Antibody substitutions against a Sporosarcina protease inhibitor I9 family protein

A surface that mixes oily and charged side chains poses a chemical problem: a binder must cover the former without stranding the latter away from water or a partner. This site on a protease inhibitor I9 family protein from Sporosarcina set leucines and isoleucines beside glutamates and glutamines on helices, with loops adding arginine and histidine.

Target sequence: MKPRITIGSEVDIHTLEFVQVIIEFSTPPAHILMRTSQNISVEEGNERVQKSYEDFQKELSILLKEEGYSYTILHRYTASLNGVAMELQGIAIQQLLSSQVIQGIYPNREMRIPEKPLM

Starting antibody Fv: VH: EVQLVESGAEVKKPGSSVKVSCKASGDTSSLDELSWVRQAPGQGLEWMGGIFAKLGTTNYAQKFQGRVTITADESTSTAYMELSSLRSEDTAVYYCARKLSYSPDYPGAPFSLGVWGQGTTVTVSS VL: QSALTQPASVSGSLGQSVTISCTGSSSDVGNYLFVSWYQQHPGKAPNLMIYDTNRASGVSNRFSGSKSGNTASLTISGLQAEDEADYYCSSYGNNLSRVFGGGTKLTVL

Structure prediction before any mutation:
């Protein structure tokens, strides 16, 4: 019954290399919840956002950590987006496709990145 | 090291339901991510749906949505597939299959179905 | 029902090589899917041979997998009589989903 998770076309889920992605949660930020849902307080909005993150961390434990995949949470967003920036092997993203929390997975391209050395 | 043992063959009448079980055993009894795949006589393999019991998540192929229910009982390491409103076209062998375990040498292994049950023949006839 | 296209049959003589193709036809299947290969003898359950481009445990090095673009390939070298079977490719999709190709019957001449 869960809607399909959107994966940006440029996200490489077949590579063994580490990639950086933006993970968007299905639960929107609190201010959006307050505008689109009747009678939701600031406290209720924040509680839903916090629960989505806790559920996400539980999923990461089961889907990635316990399986042996490494990952790093780079940043948490709660304002314009409810989600995280994270780094993991591209193939590990396929583990996330059974998540109940994630709505979309996109390349982390919006960050200003220094000129990349040839490696 | 992990084995999947399915329930025995079934003969059913049209309009009834069948519930096939799949028990995991071996040095680990975790169901993990498990799929149900069927094969009608002389036909190919057809994915019906899957379950990841630890997350409580299921998904079903569109063709079977509304007729199939996949469940799991972690305490008995047993998964179940129930198909309702049976028709003669549902005559098939029904397999359960579990993903391969992670290995540092093969990080992509968990995306394949490495362990298969022996199959359960379901015959739907009047 | 299948988004993965395989030839219905292939044949080869003992000792020769054959290649079985598996082509995805949609952007949802192509570069974002993990492809695996299964061998099935009559009356038996499928057996995993290749996951992505790696051989499953115990599988002869006569079997190899490759991929390019939206096409995965299974190559069987040094054909033997026991290689005569049905071969299926499969891809992992979004949210637990999987899809199988229609299968290829390999005949060893």
């Amino acid at each position: 019954m869960k809607p399909r998770i959107t994966i940006g076309s440029e996200v490489d889920i077949h590579t063994l290399e580490f990639v950086q992605v933006i993970i968007e949660f299905s639960t929107p930020p609190a201010h959006i919840l307050m505008r689109t849902s009747q009678n939701i307080s600031v406290e209720e909005g924040n509680e839903r956002v916090q629960k989505s993150y806790e559920d996400f961390q539980k999923e990461l434990s089961i889907l990635l950590k316990e399986e042996g995949y490494s990952y790093t949470i780079l940043h948490r967003y709660t304002a314009s987006l409810n989600g995280v920036a994270m780094e993991l092997q591209g193939i590990a993203i396929q583990q996330l496709l059974s998540s109940q929390v994630i709505q979309g997975i996109y390349p982390n391209r919006e960050m200003r990145i220094p000129e990349k050395p040839l490696m | 090291e992990v084995q999947l043992v399915e329930s025995g063959a079934e003969v059913k009448k049209p309009g009834s339901s069948v519930k096939v079980s799949c028990k995991a055993s071996g040095d680990t009894s975790s169901l993990d991510e498990l799929s149900w795949v069927r094969q009608a006589p002389g036909q190919g393999l057809e994915w019906m749906g899957g379950i990841f019991a630890k997350l409580g998540t299921t998904n079903y192929a569109q063709k079977f949505q509304g007729r199939v229910t996949i469940t799991a009982d972690e305490s008995t390491s047993t998964a179940y597939m129930e198909l309702s409103s049976l028709r003669s076209e549902d005559t098939a062998v029904y397999y359960c299959a579990r993903k391969l375990s992670y290995s540092p040498d093969y990080p992509g292994a968990p995306f394949s179905l490495g362990v298969w049950g022996q199959g359960t023949t379901v015959t739907v006839s009047s | 029902q299948s988004a993965l296209t395989q030839p219905a049959s292939v044949s080869g003589s003992l000792g020769q090589s054959v290649t079985i193709s598996c082509t995805g036809s949609s952007s949802d299947v192509g570069n974002y899917l993990f492809v695996s290969w299964y061998q099935q003898h009559p009356g038996k359950a499928p057996n995993l041979m290749i996951y992505d481009t790696n051989r499953a445990s115990g599988v002869s090095n006569r079997f190899s997998g490759s991929k390019s673009g939206n096409t995965a390939s299974l190559t069987i070298s040094g054909l033997q009589a026991e290689d005569e079977a049905d071969y299926y490719c499969s891809s992992y999709g979004n949210n637990l989903s999987r899809v199988f190709g229609g299968g290829t019957k390999l005949t060893v001449l």

All structures and outcomes here came from computational prediction, and none was measured in an experiment. Numbering is sequential along each chain.

The first step changed heavy-chain phenylalanine 111 to isoleucine, and the modelled interface improved. The aromatic ring, in CDR-H3, had rested against target Ile91 and Gln94, whereas isoleucine kept only Gln94. Heavy-chain Ala109 gained backbone hydrogen bonds to target Tyr69 and Gln95, and heavy-chain Leu55 reached target Ser98. The smaller side chain may have let the loop settle closer. This variant became the current lead.

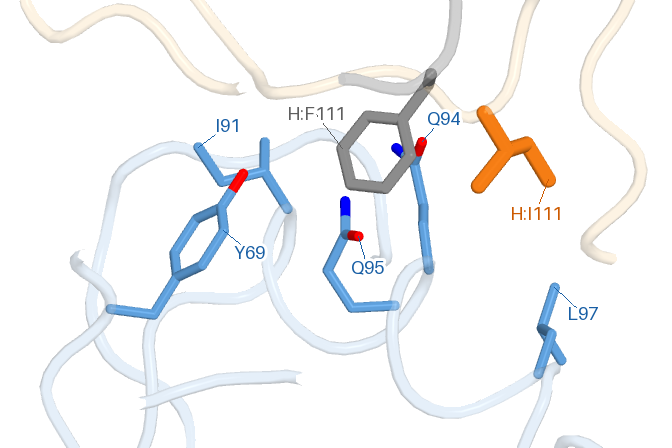
Heavy-chain phenylalanine 111 (gray) to isoleucine (orange), with target residues in blue, including Ile91 and Gln94. These views use one predicted model apiece and draw its polar contacts as dashes; the description keeps to bonds found in a majority of the models.

Next came heavy-chain asparagine 59 to leucine with light-chain asparagine 94 to tryptophan. The modelled interface deteriorated sharply, and the lead stood. The heavy-chain asparagine had grazed target Met1, while the light-chain one, in CDR-L3, had lain against target Arg4. The variant could not be placed reliably. Tryptophan may have crowded the target's N-terminal loop, but either substitution could have been responsible.

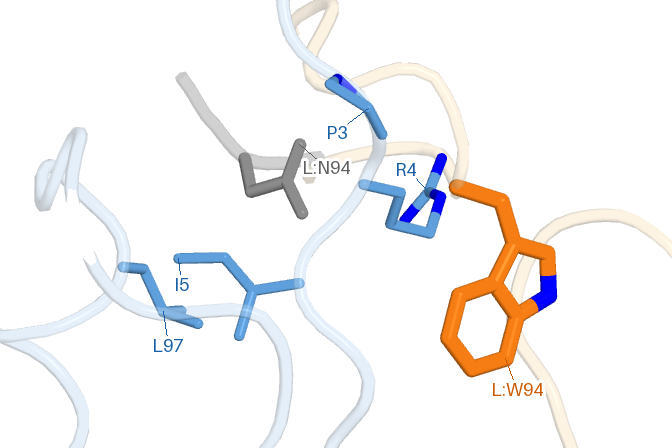
Light-chain asparagine 94 to tryptophan, overlaid on the earlier pose beside target Pro3, Arg4 and Ile5.

Heavy-chain leucine 55 to tyrosine, paired with light-chain serine 27 to threonine, also made the modelled interface much worse. The CDR-H2 leucine had contacted target Ser98, and the serine had only brushed target Arg4. No dependable pose emerged, so a poor fit for the larger, more polar tyrosine remained a conjecture.

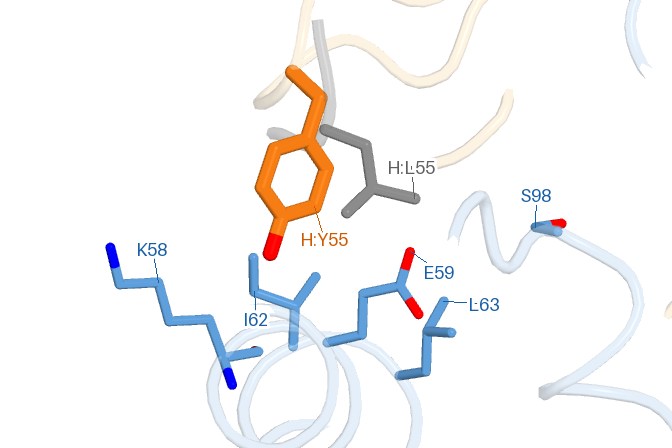
Heavy-chain leucine 55 to tyrosine, overlaid on the earlier pose near target Ile62, Leu63 and Ser98.

With heavy-chain lysine 54 to glycine and light-chain serine 27 to glycine, the modelled interface deteriorated severely. The lysine had suited its mixed surroundings, leaning on target Ile62 while its charged tip formed a salt bridge with target Glu66. Glycine can do neither and loosens loops, which might explain why the antibody's placement became uncertain.

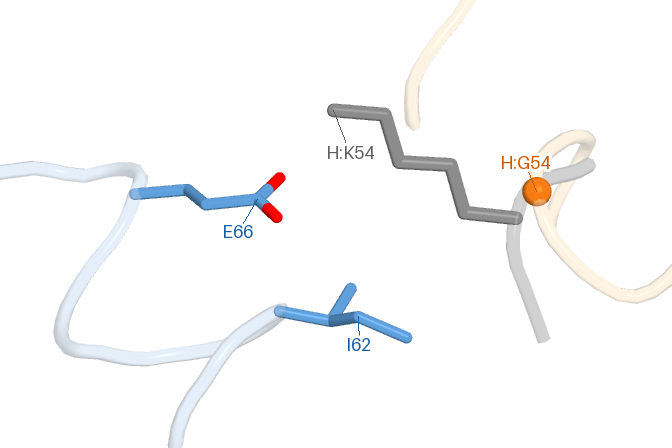
Heavy-chain lysine 54 to glycine, overlaid on the earlier pose with target Ile62 and Glu66.

The following step combined heavy-chain lysine 54 to leucine with light-chain asparagine 94 to isoleucine, and brought another large deterioration, without a trustworthy pose. Leucine could in principle cover target Ile62 but could not pair with Glu66, and isoleucine removed a polar group beside target Arg4. Either loss might have mattered. The current lead still carried only its first substitution.

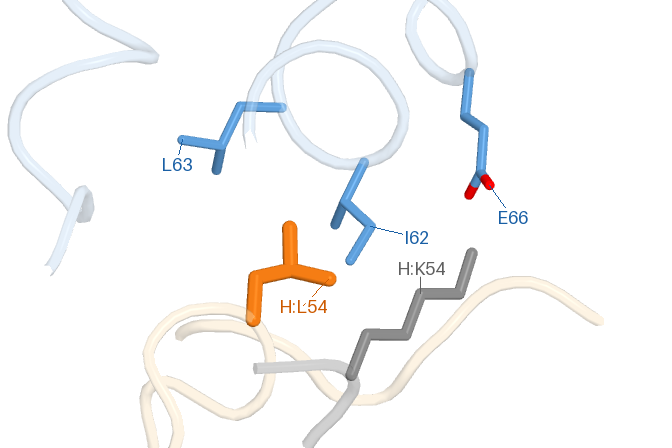
Heavy-chain lysine 54 to leucine, overlaid on the earlier pose with target Ile62, Leu63 and Glu66.

Heavy-chain serine 101 to lysine and light-chain asparagine 31 to glycine together improved the modelled interface. Where serine had lacked a stable partner, lysine formed a salt bridge with target Glu67. The light-chain position traded faint contacts with target Ile7 and Ser9 for one with Arg4. The new charge pair plausibly helped, though it was not tested alone, and the links gained earlier to target Ser98 and Tyr69 were lost. Both substitutions joined the current lead.

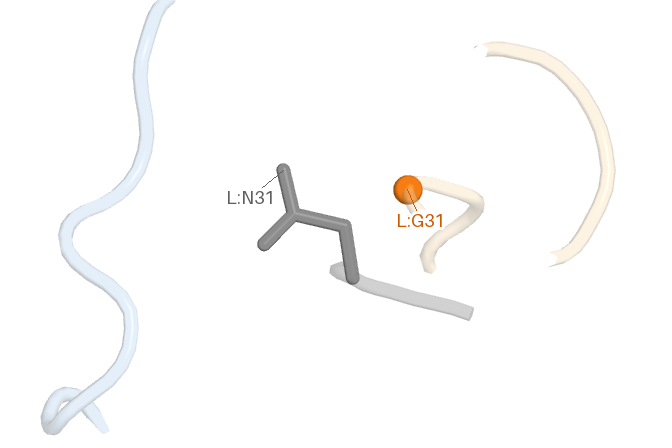
Light-chain asparagine 31 to glycine, with the old binder overlaid on the new pose and no target residue near enough to draw.

After heavy-chain alanine 109 to asparagine and light-chain aspartate 52 to histidine, the modelled interface deteriorated. Alanine had sat against target Ile91, a nonpolar contact that asparagine did not keep. In CDR-L2, histidine still touched target His14 but lacked the aspartate's hydrogen bond to it. Light-chain Asn95 also lost its hydrogen bond to target Gln100. Neither substitution was kept.

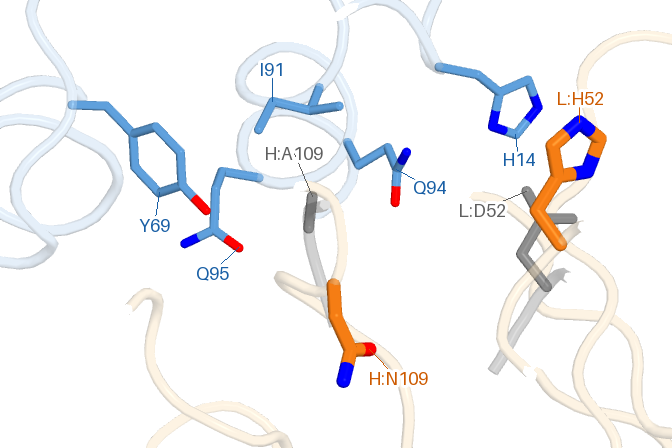
Heavy-chain alanine 109 to asparagine and light-chain aspartate 52 to histidine, with target residues including His14 and Ile91.

Returning heavy-chain isoleucine 111 to phenylalanine worsened the modelled interface. The ring regained target Ile91, but the pose shifted, breaking hydrogen bonds from heavy-chain Glu33 and Lys99 to target Ser98 and Gln95, respectively. New CDR-H2 contacts apparently did not compensate, and isoleucine stayed.

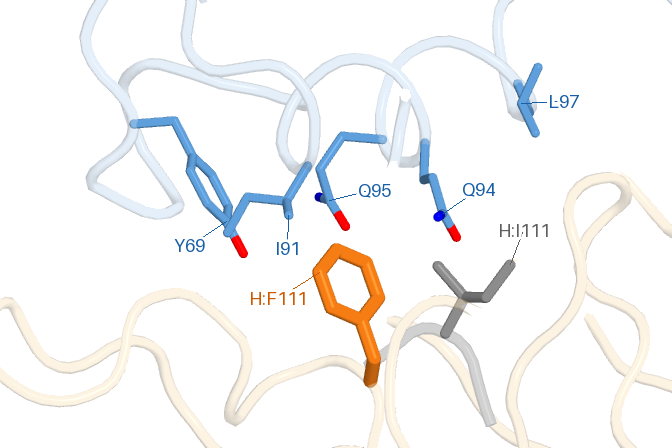
Heavy-chain isoleucine 111 to phenylalanine, among target residues including Ile91, Gln94 and Gln95.

Light-chain glycine 31 to glutamine with light-chain leucine 33 to lysine left the modelled interface essentially unchanged. Glutamine found no lasting partner. Leucine had nestled against target Ile7, Ile13 and Leu97, whereas lysine lay against target His14 and made a backbone hydrogen bond to it. These CDR-L1 arrangements seemed comparable, and the current lead was retained.

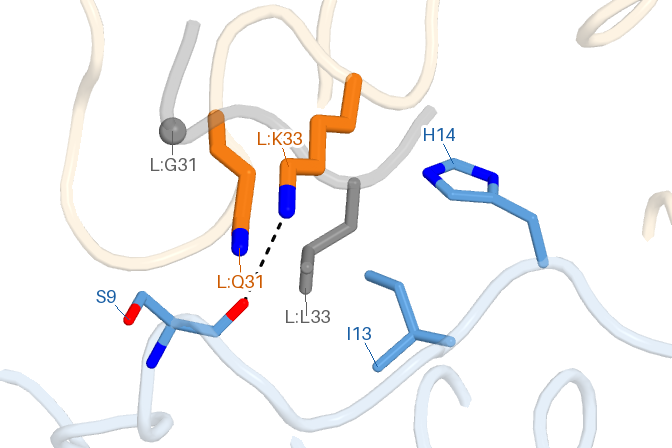
Light-chain leucine 33 to lysine and glycine 31 to glutamine near target Ser9, Ile13 and His14, with the old binder overlaid on the new pose.

When heavy-chain isoleucine 111 to phenylalanine accompanied light-chain asparagine 94 to glutamate, the modelled interface held about level. The pose shifted and shed the same hydrogen bonds as with phenylalanine alone, while heavy-chain Leu55 gained a backbone hydrogen bond to target Gln100. Glutamate may have offset the ring's cost, but it made no persistent contact, even with target Arg4, so the mechanism was unclear. The pair was not adopted.

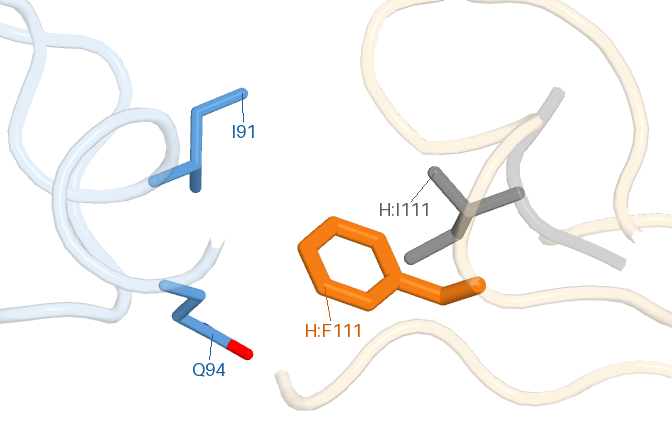
Heavy-chain isoleucine 111 to phenylalanine beside target Ile91 and Gln94, with the old binder overlaid on the new pose.

Light-chain tyrosine 92 to phenylalanine plus light-chain asparagine 94 to tyrosine caused a steep deterioration in the modelled interface. Phenylalanine stayed on target Leu97 but, lacking a hydroxyl, lost the hydrogen bond to target Ser98. The new tyrosine still met target Arg4, while neighbouring light-chain Asn95 lost its bond to target Gln100. Added bulk may have disturbed CDR-L3, and the variant was dropped.

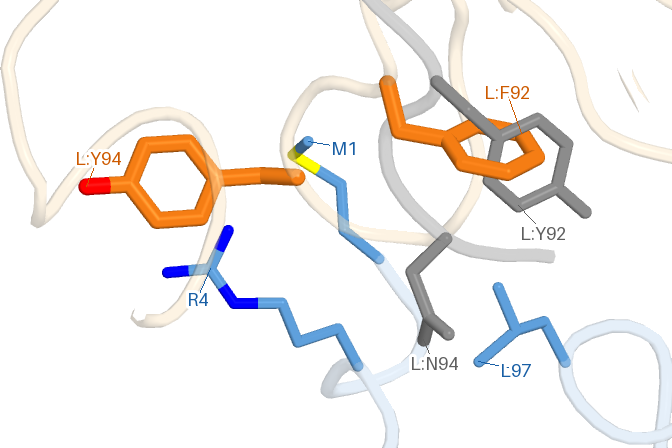
Light-chain asparagine 94 to tyrosine and tyrosine 92 to phenylalanine near target Met1, Arg4 and Leu97, with the old binder overlaid on the new pose.

Light-chain tyrosine 92 to phenylalanine then came with light-chain arginine 98 to tryptophan, and the modelled interface improved. Phenylalanine kept target Leu97 and gained a backbone hydrogen bond to target Arg4. Light-chain Phe34 also reached that leucine, although hydrogen bonds to target His14, Gln95 and Ser98 were lost. Neither the replaced arginine nor tryptophan engaged the target consistently, so any contribution there was probably indirect. The result cast suspicion on light-chain Tyr94 in the preceding step. Both substitutions entered the current lead.

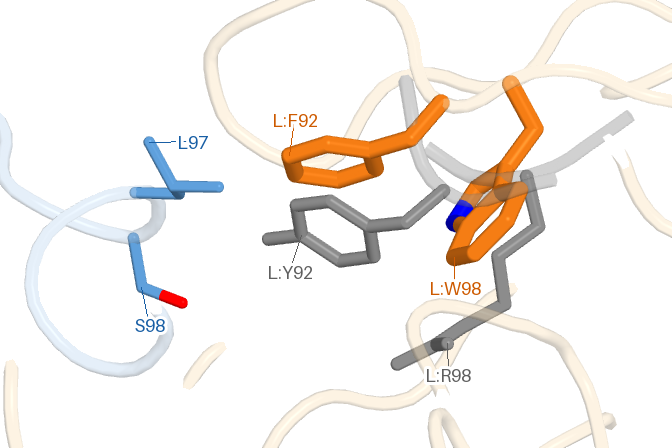
Light-chain tyrosine 92 to phenylalanine and arginine 98 to tryptophan, with target Leu97 and Ser98.

With heavy-chain glutamate 33 to alanine and heavy-chain tyrosine 102 to leucine, the modelled interface deteriorated greatly. Alanine could not keep the glutamate's hydrogen bond to target Ser98, and leucine met target Tyr69 instead of Ile91. Light-chain Phe34 also traded target Ile13 and Leu97 for the more polar His14 and Gln94. The cost could not be divided between the substitutions, and both were discarded.

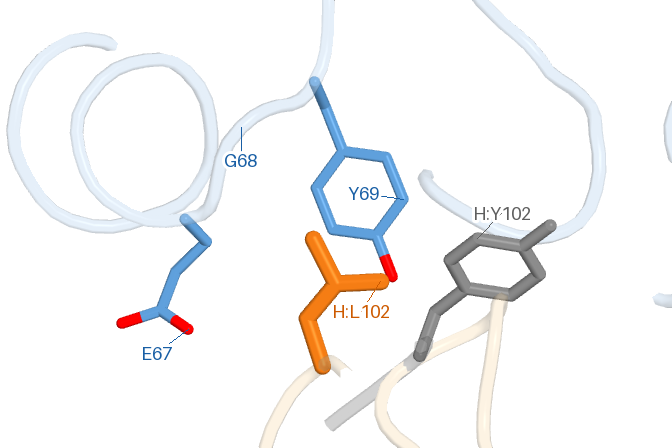
Heavy-chain tyrosine 102 to leucine near target Glu67, Gly68 and Tyr69, with the old binder overlaid on the new pose.

Heavy-chain aspartate 32 to glycine, made alone, left the modelled interface far poorer. Neither residue held a steady contact with the target, so direct interactions did not explain the result. The antibody took a different pose, perhaps because glycine altered the shape of CDR-H1.

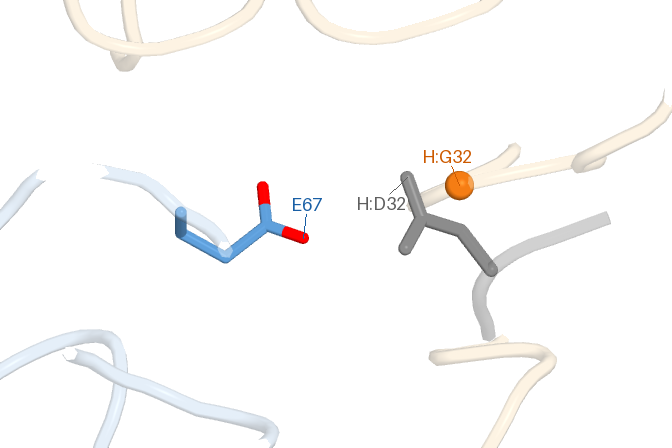
Heavy-chain aspartate 32 to glycine, with target Glu67.

The current lead therefore finished as the best design, carrying heavy-chain Lys101 and Ile111 and light-chain Gly31, Phe92 and Trp98. Its modelled interface was far better than the starting one and was predicted with moderate confidence.

Final sequence: VH: EVQLVESGAEVKKPGSSVKVSCKASGDTSSLDELSWVRQAPGQGLEWMGGIFAKLGTTNYAQKFQGRVTITADESTSTAYMELSSLRSEDTAVYYCARKLKYSPDYPGAPISLGVWGQGTTVTVSS VL: QSALTQPASVSGSLGQSVTISCTGSSSDVGGYLFVSWYQQHPGKAPNLMIYDTNRASGVSNRFSGSKSGNTASLTISGLQAEDEADYYCSSFGNNLSWVFGGGTKLTVL

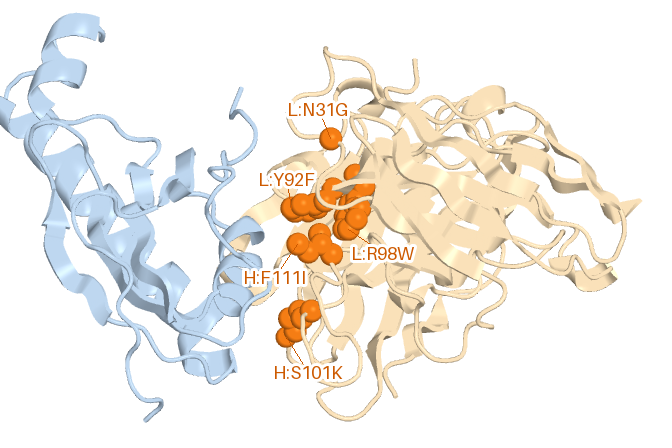
The final complex, with the target pale blue, the binder pale orange and side chains that differ from the start as orange spheres.

Overall, the predictions favored positive charges facing the target's acidic helix, with heavy-chain Lys54 on target Glu66 and heavy-chain Lys101 on target Glu67. They favored nonpolar or aromatic cover from heavy-chain Phe52 and Leu55 around target Leu63, heavy-chain Tyr102 on target Ile91, and light-chain Phe34 and Phe92 on target Leu97. Polar side chains completed the interface, with heavy-chain Glu33 at target Ser98, light-chain Asn94 at target Pro3 and Arg4, and light-chain Asn95 at target Gln100.

Among single substitutions, the predictions preferred isoleucine over phenylalanine at heavy-chain 111 and strongly disfavored glycine at heavy-chain 32. Less certainly, because the substitutions came in pairs, they argued against bulky hydrophobic residues at light-chain 94, tyrosine at heavy-chain 55, and giving up heavy-chain Glu33, Lys54 or Tyr102.